Biochemist: The target is a bacterial four-helix bundle protein: MTTEKFEFEDLLVWEKAVDFADLVLDKMERLDTTRKHYRIVEQMEAACTSIAMNIAEGKGRHFDKEYLQFLYYARGSMYETITLLKIINRRRWIQDHDYYLIRSQALDIGRMLNALIRAIRKRVPKK

The starting binder is a nanobody: EVQLVESGGGVVQPGGSLRLSCVASRINYRLKHMAWYRQTPGNQRDWLATITRRGVTWYADSVKGRFTVSRDNAKNTVYLQMNSLRPEDTALYYCRDLLEDYWGQGTLVTVSS

Co-folded model of the target and the binder:
Amino acid sequence: MTTEKFEFEDLLVWEKAVDFADLVLDKMERLDTTRKHYRIVEQMEAACTSIAMNIAEGKGRHFDKEYLQFLYYARGSMYETITLLKIINRRRWIQDHDYYLIRSQALDIGRMLNALIRAIRKRVPKK
Amino acid sequence: EVQLVESGGGVVQPGGSLRLSCVASRINYRLKHMAWYRQTPGNQRDWLATITRRGVTWYADSVKGRFTVSRDNAKNTVYLQMNSLRPEDTALYYCRDLLEDYWGQGTLVTVSS
């Protein structure tokens, strides 16, 4: 039986961003640290979930200029996620296998996001 | 304790195809988010593909277009379809449970004339 969906739920990049965030959250729950690092974990949770949320918010906007702005926010959240991932890996709080897997998935989402950004930019009137 | 079991490896000529399978040793353990890796002697395990429980996939650039990861939830099995195989694809292939961090023991794929 097919469940009715909101329009943003048909975006593959959104679906990938949701599952990407789920995988990152799982890794944050299992960090191998010697003490509590609440701020870094909270920052990562916010960054990785914001990717999908910004894509969905942008898709809900009436004007393509607004949509584009939220896609830029999504890309920024991806960059923040990767920066936090690099720090966590340098601390050896995750294994290299996890670092490279997450990074490779992020690069794929980033390519899709950049392609979408380019498509929407073409639709926005030039000054 | 759950073990993952890979199968379907073997010897194949360049340009050939193989399909690998991954199952859990315990009948009650449902496969969730899974990934495939490969390893050559003296090297780290290389990530190849991921499939989530909902069927979302990612591929490494080195195999994109040639390999396809899939799943059959009724059989609780994840597959890696490998097409257009090359000698550099020769490796020990592993599946991995991304949530519980379980690995299999691997299945050997050899691509040679």

How does it sit on the target?

Structural biologist: It lies across two helical stretches. Numbering each chain sequentially, not by an antibody scheme, the binder's CDR1 and CDR2 meet an acidic run of Glu15, Asp19 and Asp22, while CDR3 lies by Leu23, Lys27 and Leu101. Its framework also touches the target between His97 and Arg111. All structures and changes in binding here are computed, with no measurement to confirm them.

Biochemist: The first trial is A35G, in CDR1, where Ala35 only grazes the target's Leu101. What happens?

Structural biologist: It is expected to hurt greatly, and no reliable bound arrangement emerges. So slight a contact doesn't explain that; perhaps glycine loosens the nanobody's own structure.

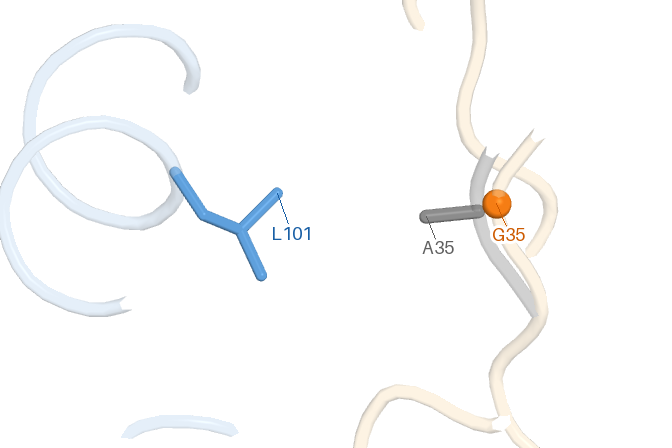
A35G beside target Leu101, with the old side chain in gray, the new residue in orange and target residues in blue. The close-ups each come from a single predicted structure, whose polar contacts are dashed; the discussion ignores those that don't recur across predictions.

Biochemist: The binder's His33 hydrogen-bonds to the target's Asp22 and rests against Leu23. What about H33F?

Structural biologist: The predicted effect is negative. Phe33 touches target Asp19 and Leu23 but makes no hydrogen bond, and the binder's Val56, Trp58 and Leu98 lose some packing. A compact, polar ring may suit this acidic neighborhood better.

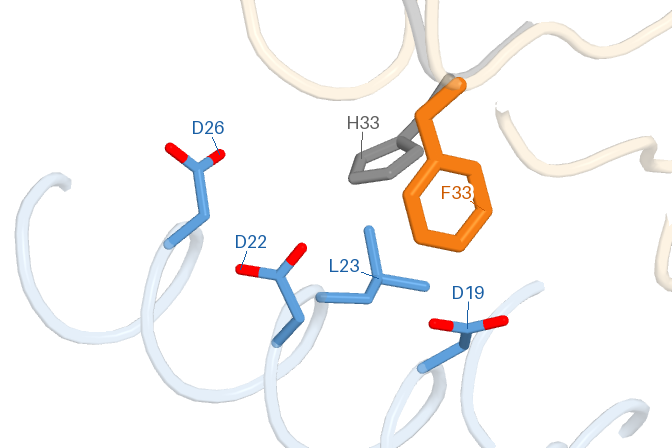
H33F with target Asp19, Asp22, Leu23 and Asp26.

Biochemist: Next is W58R, in CDR2. Trp58 lies against target Lys16, Asp19, Phe20, Gln105 and Asp108, hydrogen-bonding to Asp108 and the Gln105 backbone.

Structural biologist: That brings a large predicted loss, and the variant cannot be placed with confidence. Arginine could in principle pair with the aspartates, but it probably cannot replace a broad ring bridging both helices.

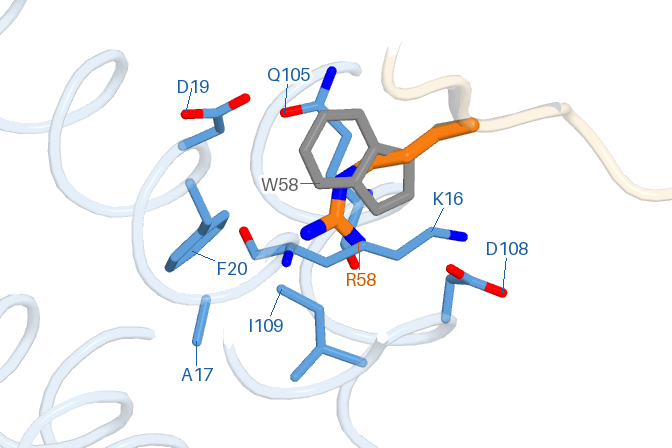
W58R laid onto the earlier design's pose, with target Lys16, Asp19, Phe20, Gln105 and Asp108.

Biochemist: In CDR3, Arg96 forms a salt bridge with target Asp98 but sits near the positive Lys27. How does R96I fare?

Structural biologist: It is expected to reduce affinity sharply. There is no dependable pose to read contacts from, though a branched, purely hydrophobic side chain may be a poor match for this polar spot.

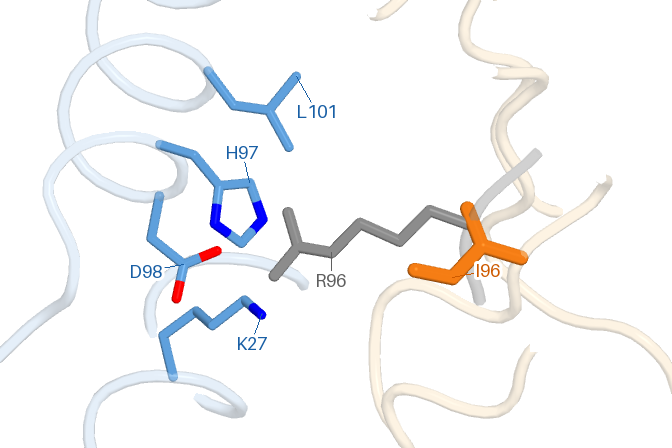
R96I with target Lys27, His97, Asp98 and Leu101.

Biochemist: And L98F? The binder's Leu98 touches target Leu23 and Leu101, and its backbone hydrogen-bonds to Lys27.

Structural biologist: This variant is predicted to bind more tightly, and replaces the start as the running best. Phe98 contacts both leucines plus target Lys27, Asp98 and Ile102. The binder's His33 trades its bond to Asp22 for contact with Asp26, and its Arg54 loses a salt bridge to Glu15. Fuller packing between the helices likely outweighs those losses.

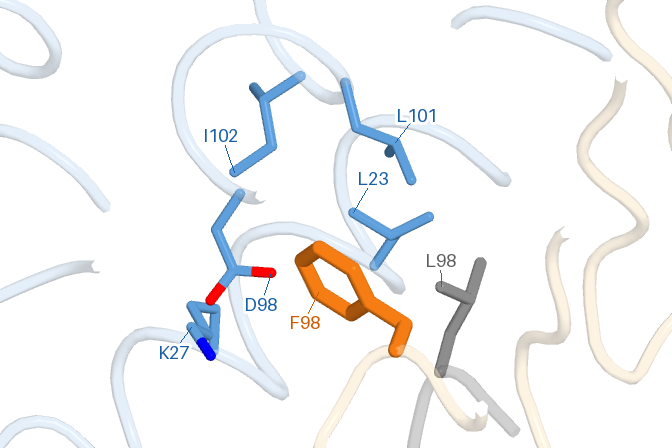
L98F with target Leu23, Lys27, Asp98, Leu101 and Ile102.

Biochemist: On that background comes R96H. Arg96 now leans on and hydrogen-bonds to target His97, while still pairing with Asp98 near Lys27.

Structural biologist: The mutation is expected to help, so L98F+R96H is the running best. His96 only brushes His97 and Asp98. Elsewhere, the binder's Asp61 and Lys64 gain salt bridges to Arg111 and Asp108, though its Asp101 comes near the like-charged Asp98. Removing a positive charge beside Lys27 while staying polar may be the benefit.

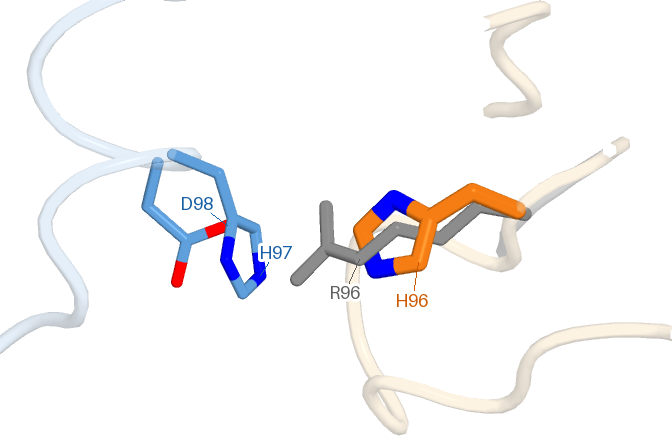
R96H with target His97 and Asp98.

Biochemist: What does the reversal F98L do? Phe98 spans target Leu23, Lys27, Asp98, Leu101 and Ile102, with a backbone bond to Lys27.

Structural biologist: The predicted effect is strongly negative. Leucine keeps the backbone bond but packs only against Leu101, and a new bond from binder Asp101 to target Gln95 doesn't compensate. That supports the idea that the ring's reach matters.

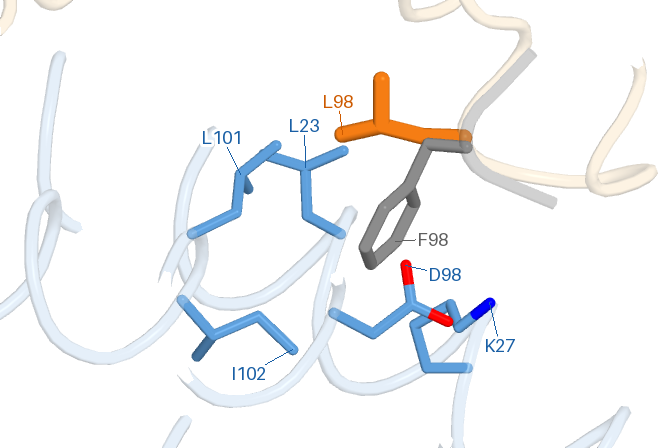
F98L with target Leu23, Lys27, Asp98, Leu101 and Ile102.

Biochemist: Arg53, in CDR2, forms salt bridges with target Asp22 and Asp26. What comes of R53H?

Structural biologist: A predicted loss. His53 makes only faint contact with Asp22. Shorter and mostly uncharged, histidine presumably cannot engage the pair of carboxylates as arginine does.

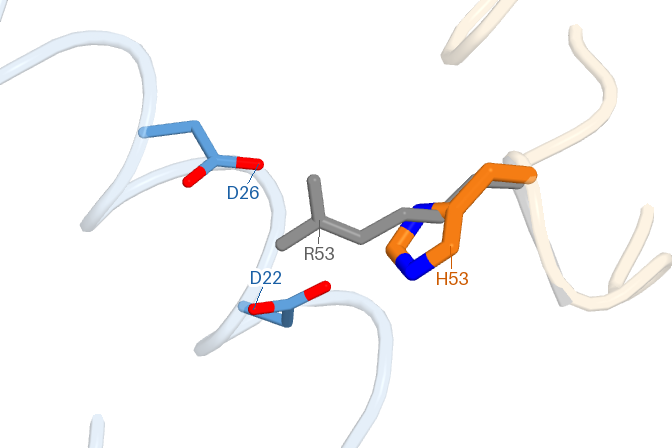
R53H with target Asp22 and Asp26.

Biochemist: Then H33W. In the running best, His33 sits against target Leu23 and Asp26 and hydrogen-bonds to the latter.

Structural biologist: The variant is predicted to bind much more weakly. Trp33 touches Asp22 and Leu23, but the Asp26 interactions are gone. As with phenylalanine, a bigger, greasier ring seems ill-suited here.

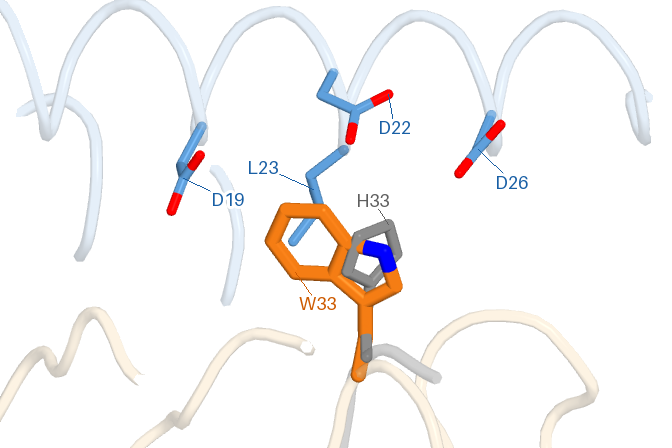
H33W with target Asp19, Asp22, Leu23 and Asp26.

Biochemist: The binder's Thr52 touches target Asp19 and hydrogen-bonds to it. How about T52G?

Structural biologist: Predicted binding is about unchanged, and the running best keeps threonine. Gly52 hardly reaches Asp19, but the binder's Trp58 picks up a bond to that residue, and its His33 switches from Asp26 to Asp22. Neighbors may be making up for the missing hydroxyl.

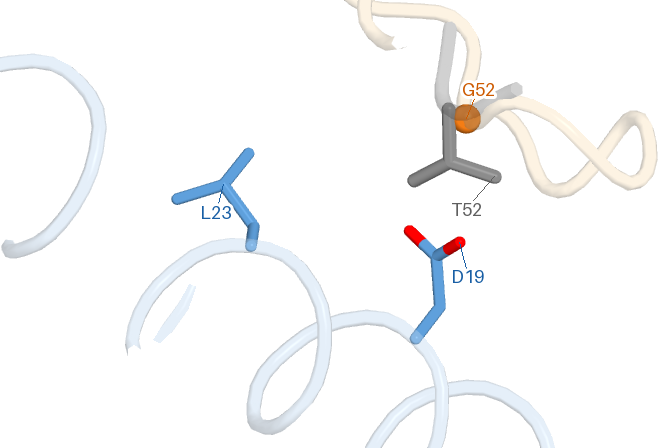
T52G with target Asp19 and Leu23.

Biochemist: H96V+D101S changes two CDR3 residues. His96 skims target His97 and Asp98, while Asp101 hydrogen-bonds to His97 and lies near Asp98.

Structural biologist: Together they are expected to hurt badly. Val96 has no stable target contact and Ser101 only grazes His97, although the binder's Tyr37 gains contact with Leu101. A looser polar hold around His97 is a plausible cause, but neither mutation can be singled out.

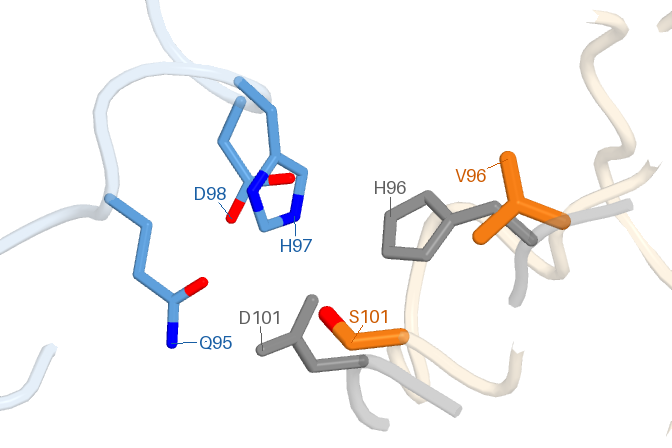
H96V+D101S with target Gln95, His97 and Asp98.

Biochemist: What about T50S+V56I, in CDR2? Thr50 touches and hydrogen-bonds to target Gln105, and Val56 lies over Glu15, Lys16 and Asp19.

Structural biologist: The pair is expected to reduce affinity. Ser50 keeps the bond but loses the packing, while Ile56 meets the same residues as valine. The binder's Trp58 also loses contact with Asp19, Phe20 and Ile109. Threonine's methyl group may help seat this region, though the trial doesn't isolate it.

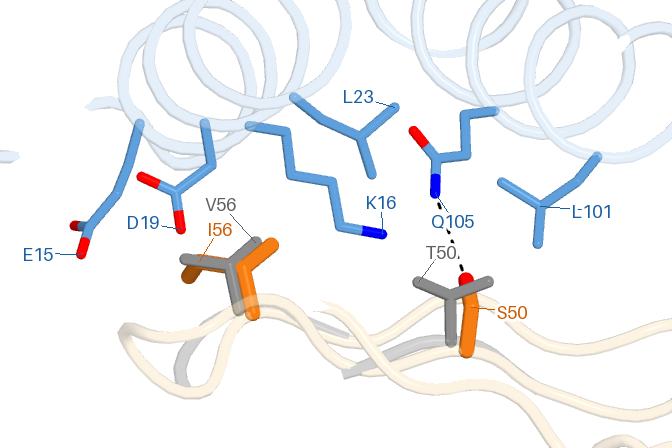
T50S+V56I with target Glu15, Lys16, Asp19 and Gln105.

Biochemist: And D101G alone, replacing the binder aspartate that bonds to target His97 near Asp98?

Structural biologist: The predicted loss is large. Gly101 makes no lasting contact with the target; the binder's His96 settles against His97, and its Trp58 loses Ile109. The cost may come from the missing polar side chain, a floppier CDR3, or both.

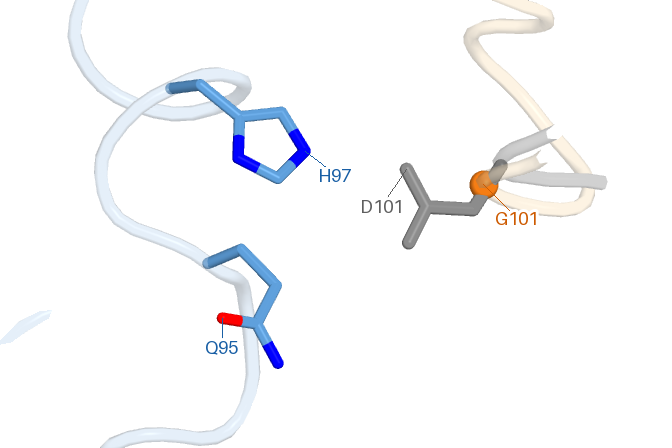
D101G with target Gln95 and His97.

Biochemist: Next is R53S+D101E. Arg53 pairs with target Asp22 and Asp26, and Asp101 has that bond to His97.

Structural biologist: This design is predicted to bind far more weakly. Glu101 preserves the bond and remains near target Asp98, whereas Ser53 has no consistent partner. I suspect the lost salt bridges, given R53H, but the longer glutamate could contribute.

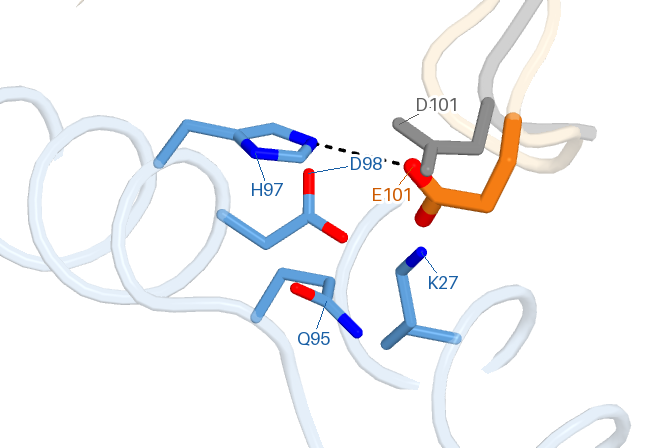
D101E with target Lys27, Gln95, His97 and Asp98.

Biochemist: How does H33N+F98D fare? His33 contacts target Leu23 and Asp26, and Phe98 sits among Leu23, Lys27, Asp98, Leu101 and Ile102.

Structural biologist: The predicted effect is severely negative, with no trustworthy pose. Putting a carboxylate among hydrophobic residues, next to the target's own Asp98, is probably costly. The asparagine's share is unknown.

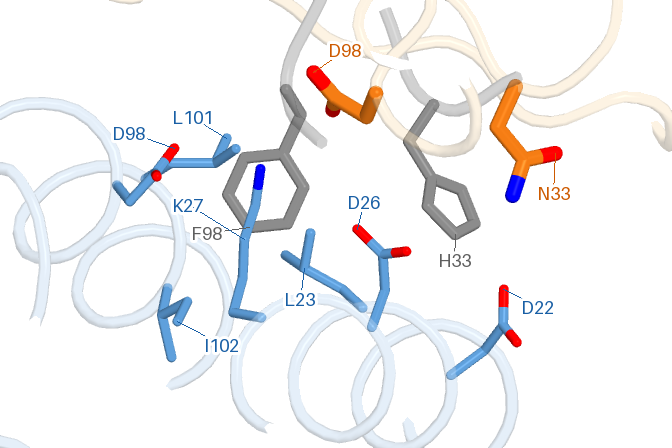
H33N+F98D with target Leu23, Asp26, Lys27, Asp98, Leu101 and Ile102.

Biochemist: What does R53Y do, with tyrosine replacing the arginine that bridges target Asp22 and Asp26?

Structural biologist: It is expected to reduce affinity greatly. Tyr53 finds no stable contact, binder His33 loses its packing against Asp26, and binder Thr50 loses its bond to Gln105. This acidic patch appears to call for positive charge, which bulk cannot replace.

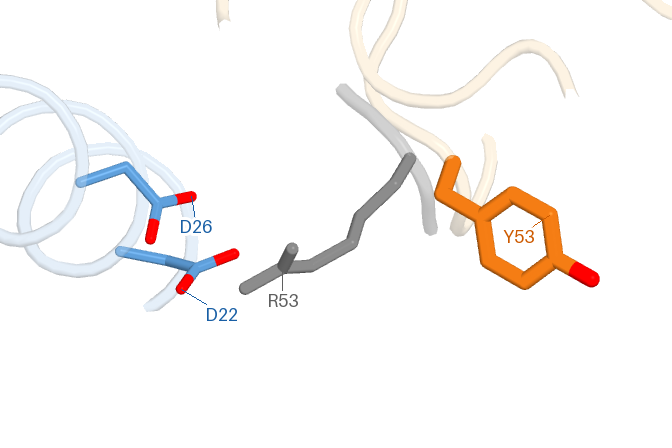
R53Y with target Asp22 and Asp26.

Biochemist: Then V56I+H96Y. Val56 covers target Glu15, Lys16 and Asp19, and His96 lightly touches His97 and Asp98.

Structural biologist: That gives a predicted gain, and both mutations join Phe98 in the running best. Ile56 keeps valine's partners, while Tyr96 packs against and hydrogen-bonds to both His97 and Asp98. The binder's Asp101 exchanges its His97 bond for a salt bridge with Lys27, and its Tyr37 reaches Leu101. The contacts suggest tyrosine's long, polar ring is useful, but the two mutations' effects aren't separated.

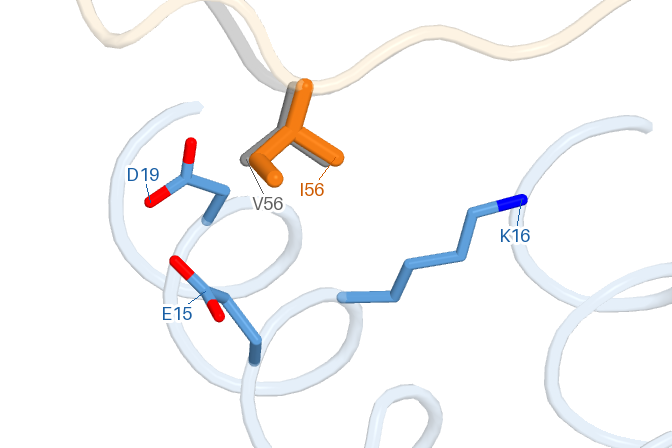
V56I with target Glu15, Lys16 and Asp19.

Biochemist: And F98S? Phe98 still lies against target Leu23, Lys27, Asp98, Leu101 and Ile102.

Structural biologist: It is expected to hurt a great deal, and the binder has no convincing placement. Serine is probably too small and polar to cover that largely hydrophobic patch.

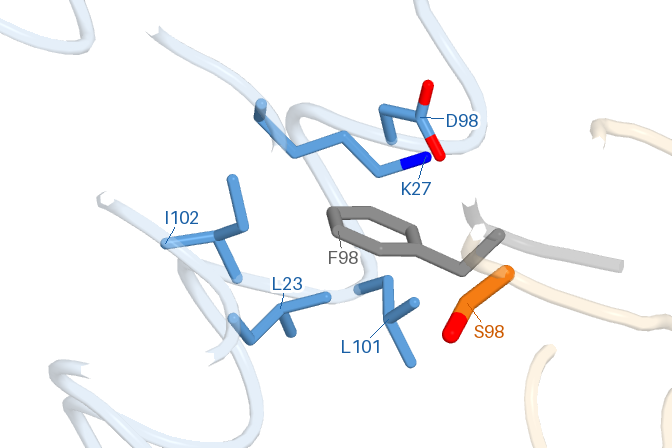
F98S with target Leu23, Lys27, Asp98, Leu101 and Ile102.

Biochemist: What about I56V+W58F? Ile56 touches target Glu15, Lys16 and Asp19, while Trp58 spans both helices, bonding to Asp108 and the Gln105 backbone.

Structural biologist: The variant is predicted to bind more weakly. Val56 keeps the same partners. Phe58 retains most of the packing but loses Asp19 and the hydrogen bonds, and the binder's Arg54 loses a salt bridge to Asp19. Phenylalanine seems only a partial substitute for tryptophan, although I56V may share the cost.

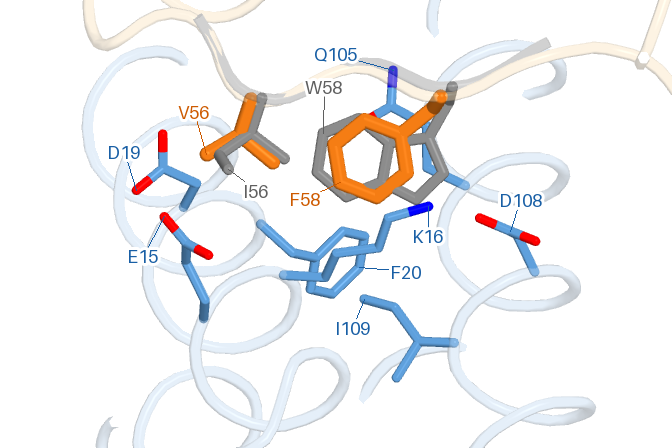
I56V+W58F with target Glu15, Lys16, Asp19, Phe20, Gln105, Asp108 and Ile109.

Biochemist: Which design comes out best overall?

Structural biologist: The one carrying V56I+R96Y+L98F. It is predicted to bind far more tightly than the start, with a confidently modelled interface.

Its sequence is: EVQLVESGGGVVQPGGSLRLSCVASRINYRLKHMAWYRQTPGNQRDWLATITRRGITWYADSVKGRFTVSRDNAKNTVYLQMNSLRPEDTALYYCYDFLEDYWGQGTLVTVSS

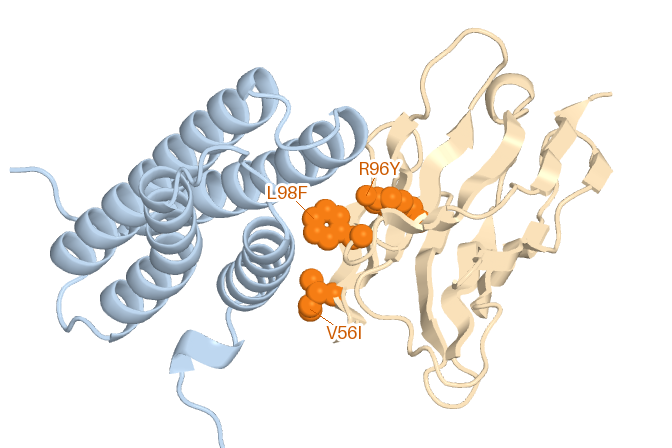
The whole final complex, with the target in pale blue, the binder in pale orange and the side chains changed by V56I+R96Y+L98F as orange spheres.

Biochemist: So what does this target want from a binder?

Structural biologist: The predictions favor two aromatic anchors bridging its helices. The binder's Trp58 reaches from target Lys16 and Phe20 to Gln105, Asp108 and Ile109, and its Phe98 covers Leu23, Leu101 and Ile102.

Around those, they favor matched polar chemistry. The target's Asp22 and Asp26 suit a long, positive Arg53 with a compact His33 nearby. Its His97 and Asp98 suit a polar ring at binder position 96, with tyrosine, tried only alongside Ile56, in the best design. Keeping the binder's Ala35 and Asp101 is also favored, as is Thr50 with less certainty, while position 52 tolerates glycine.

On the binder, the predictions argue against smaller or charged replacements for either anchor, uncharged residues at 53, larger rings at 33, branched aliphatic residues at 96, and glycine at 35 or 101.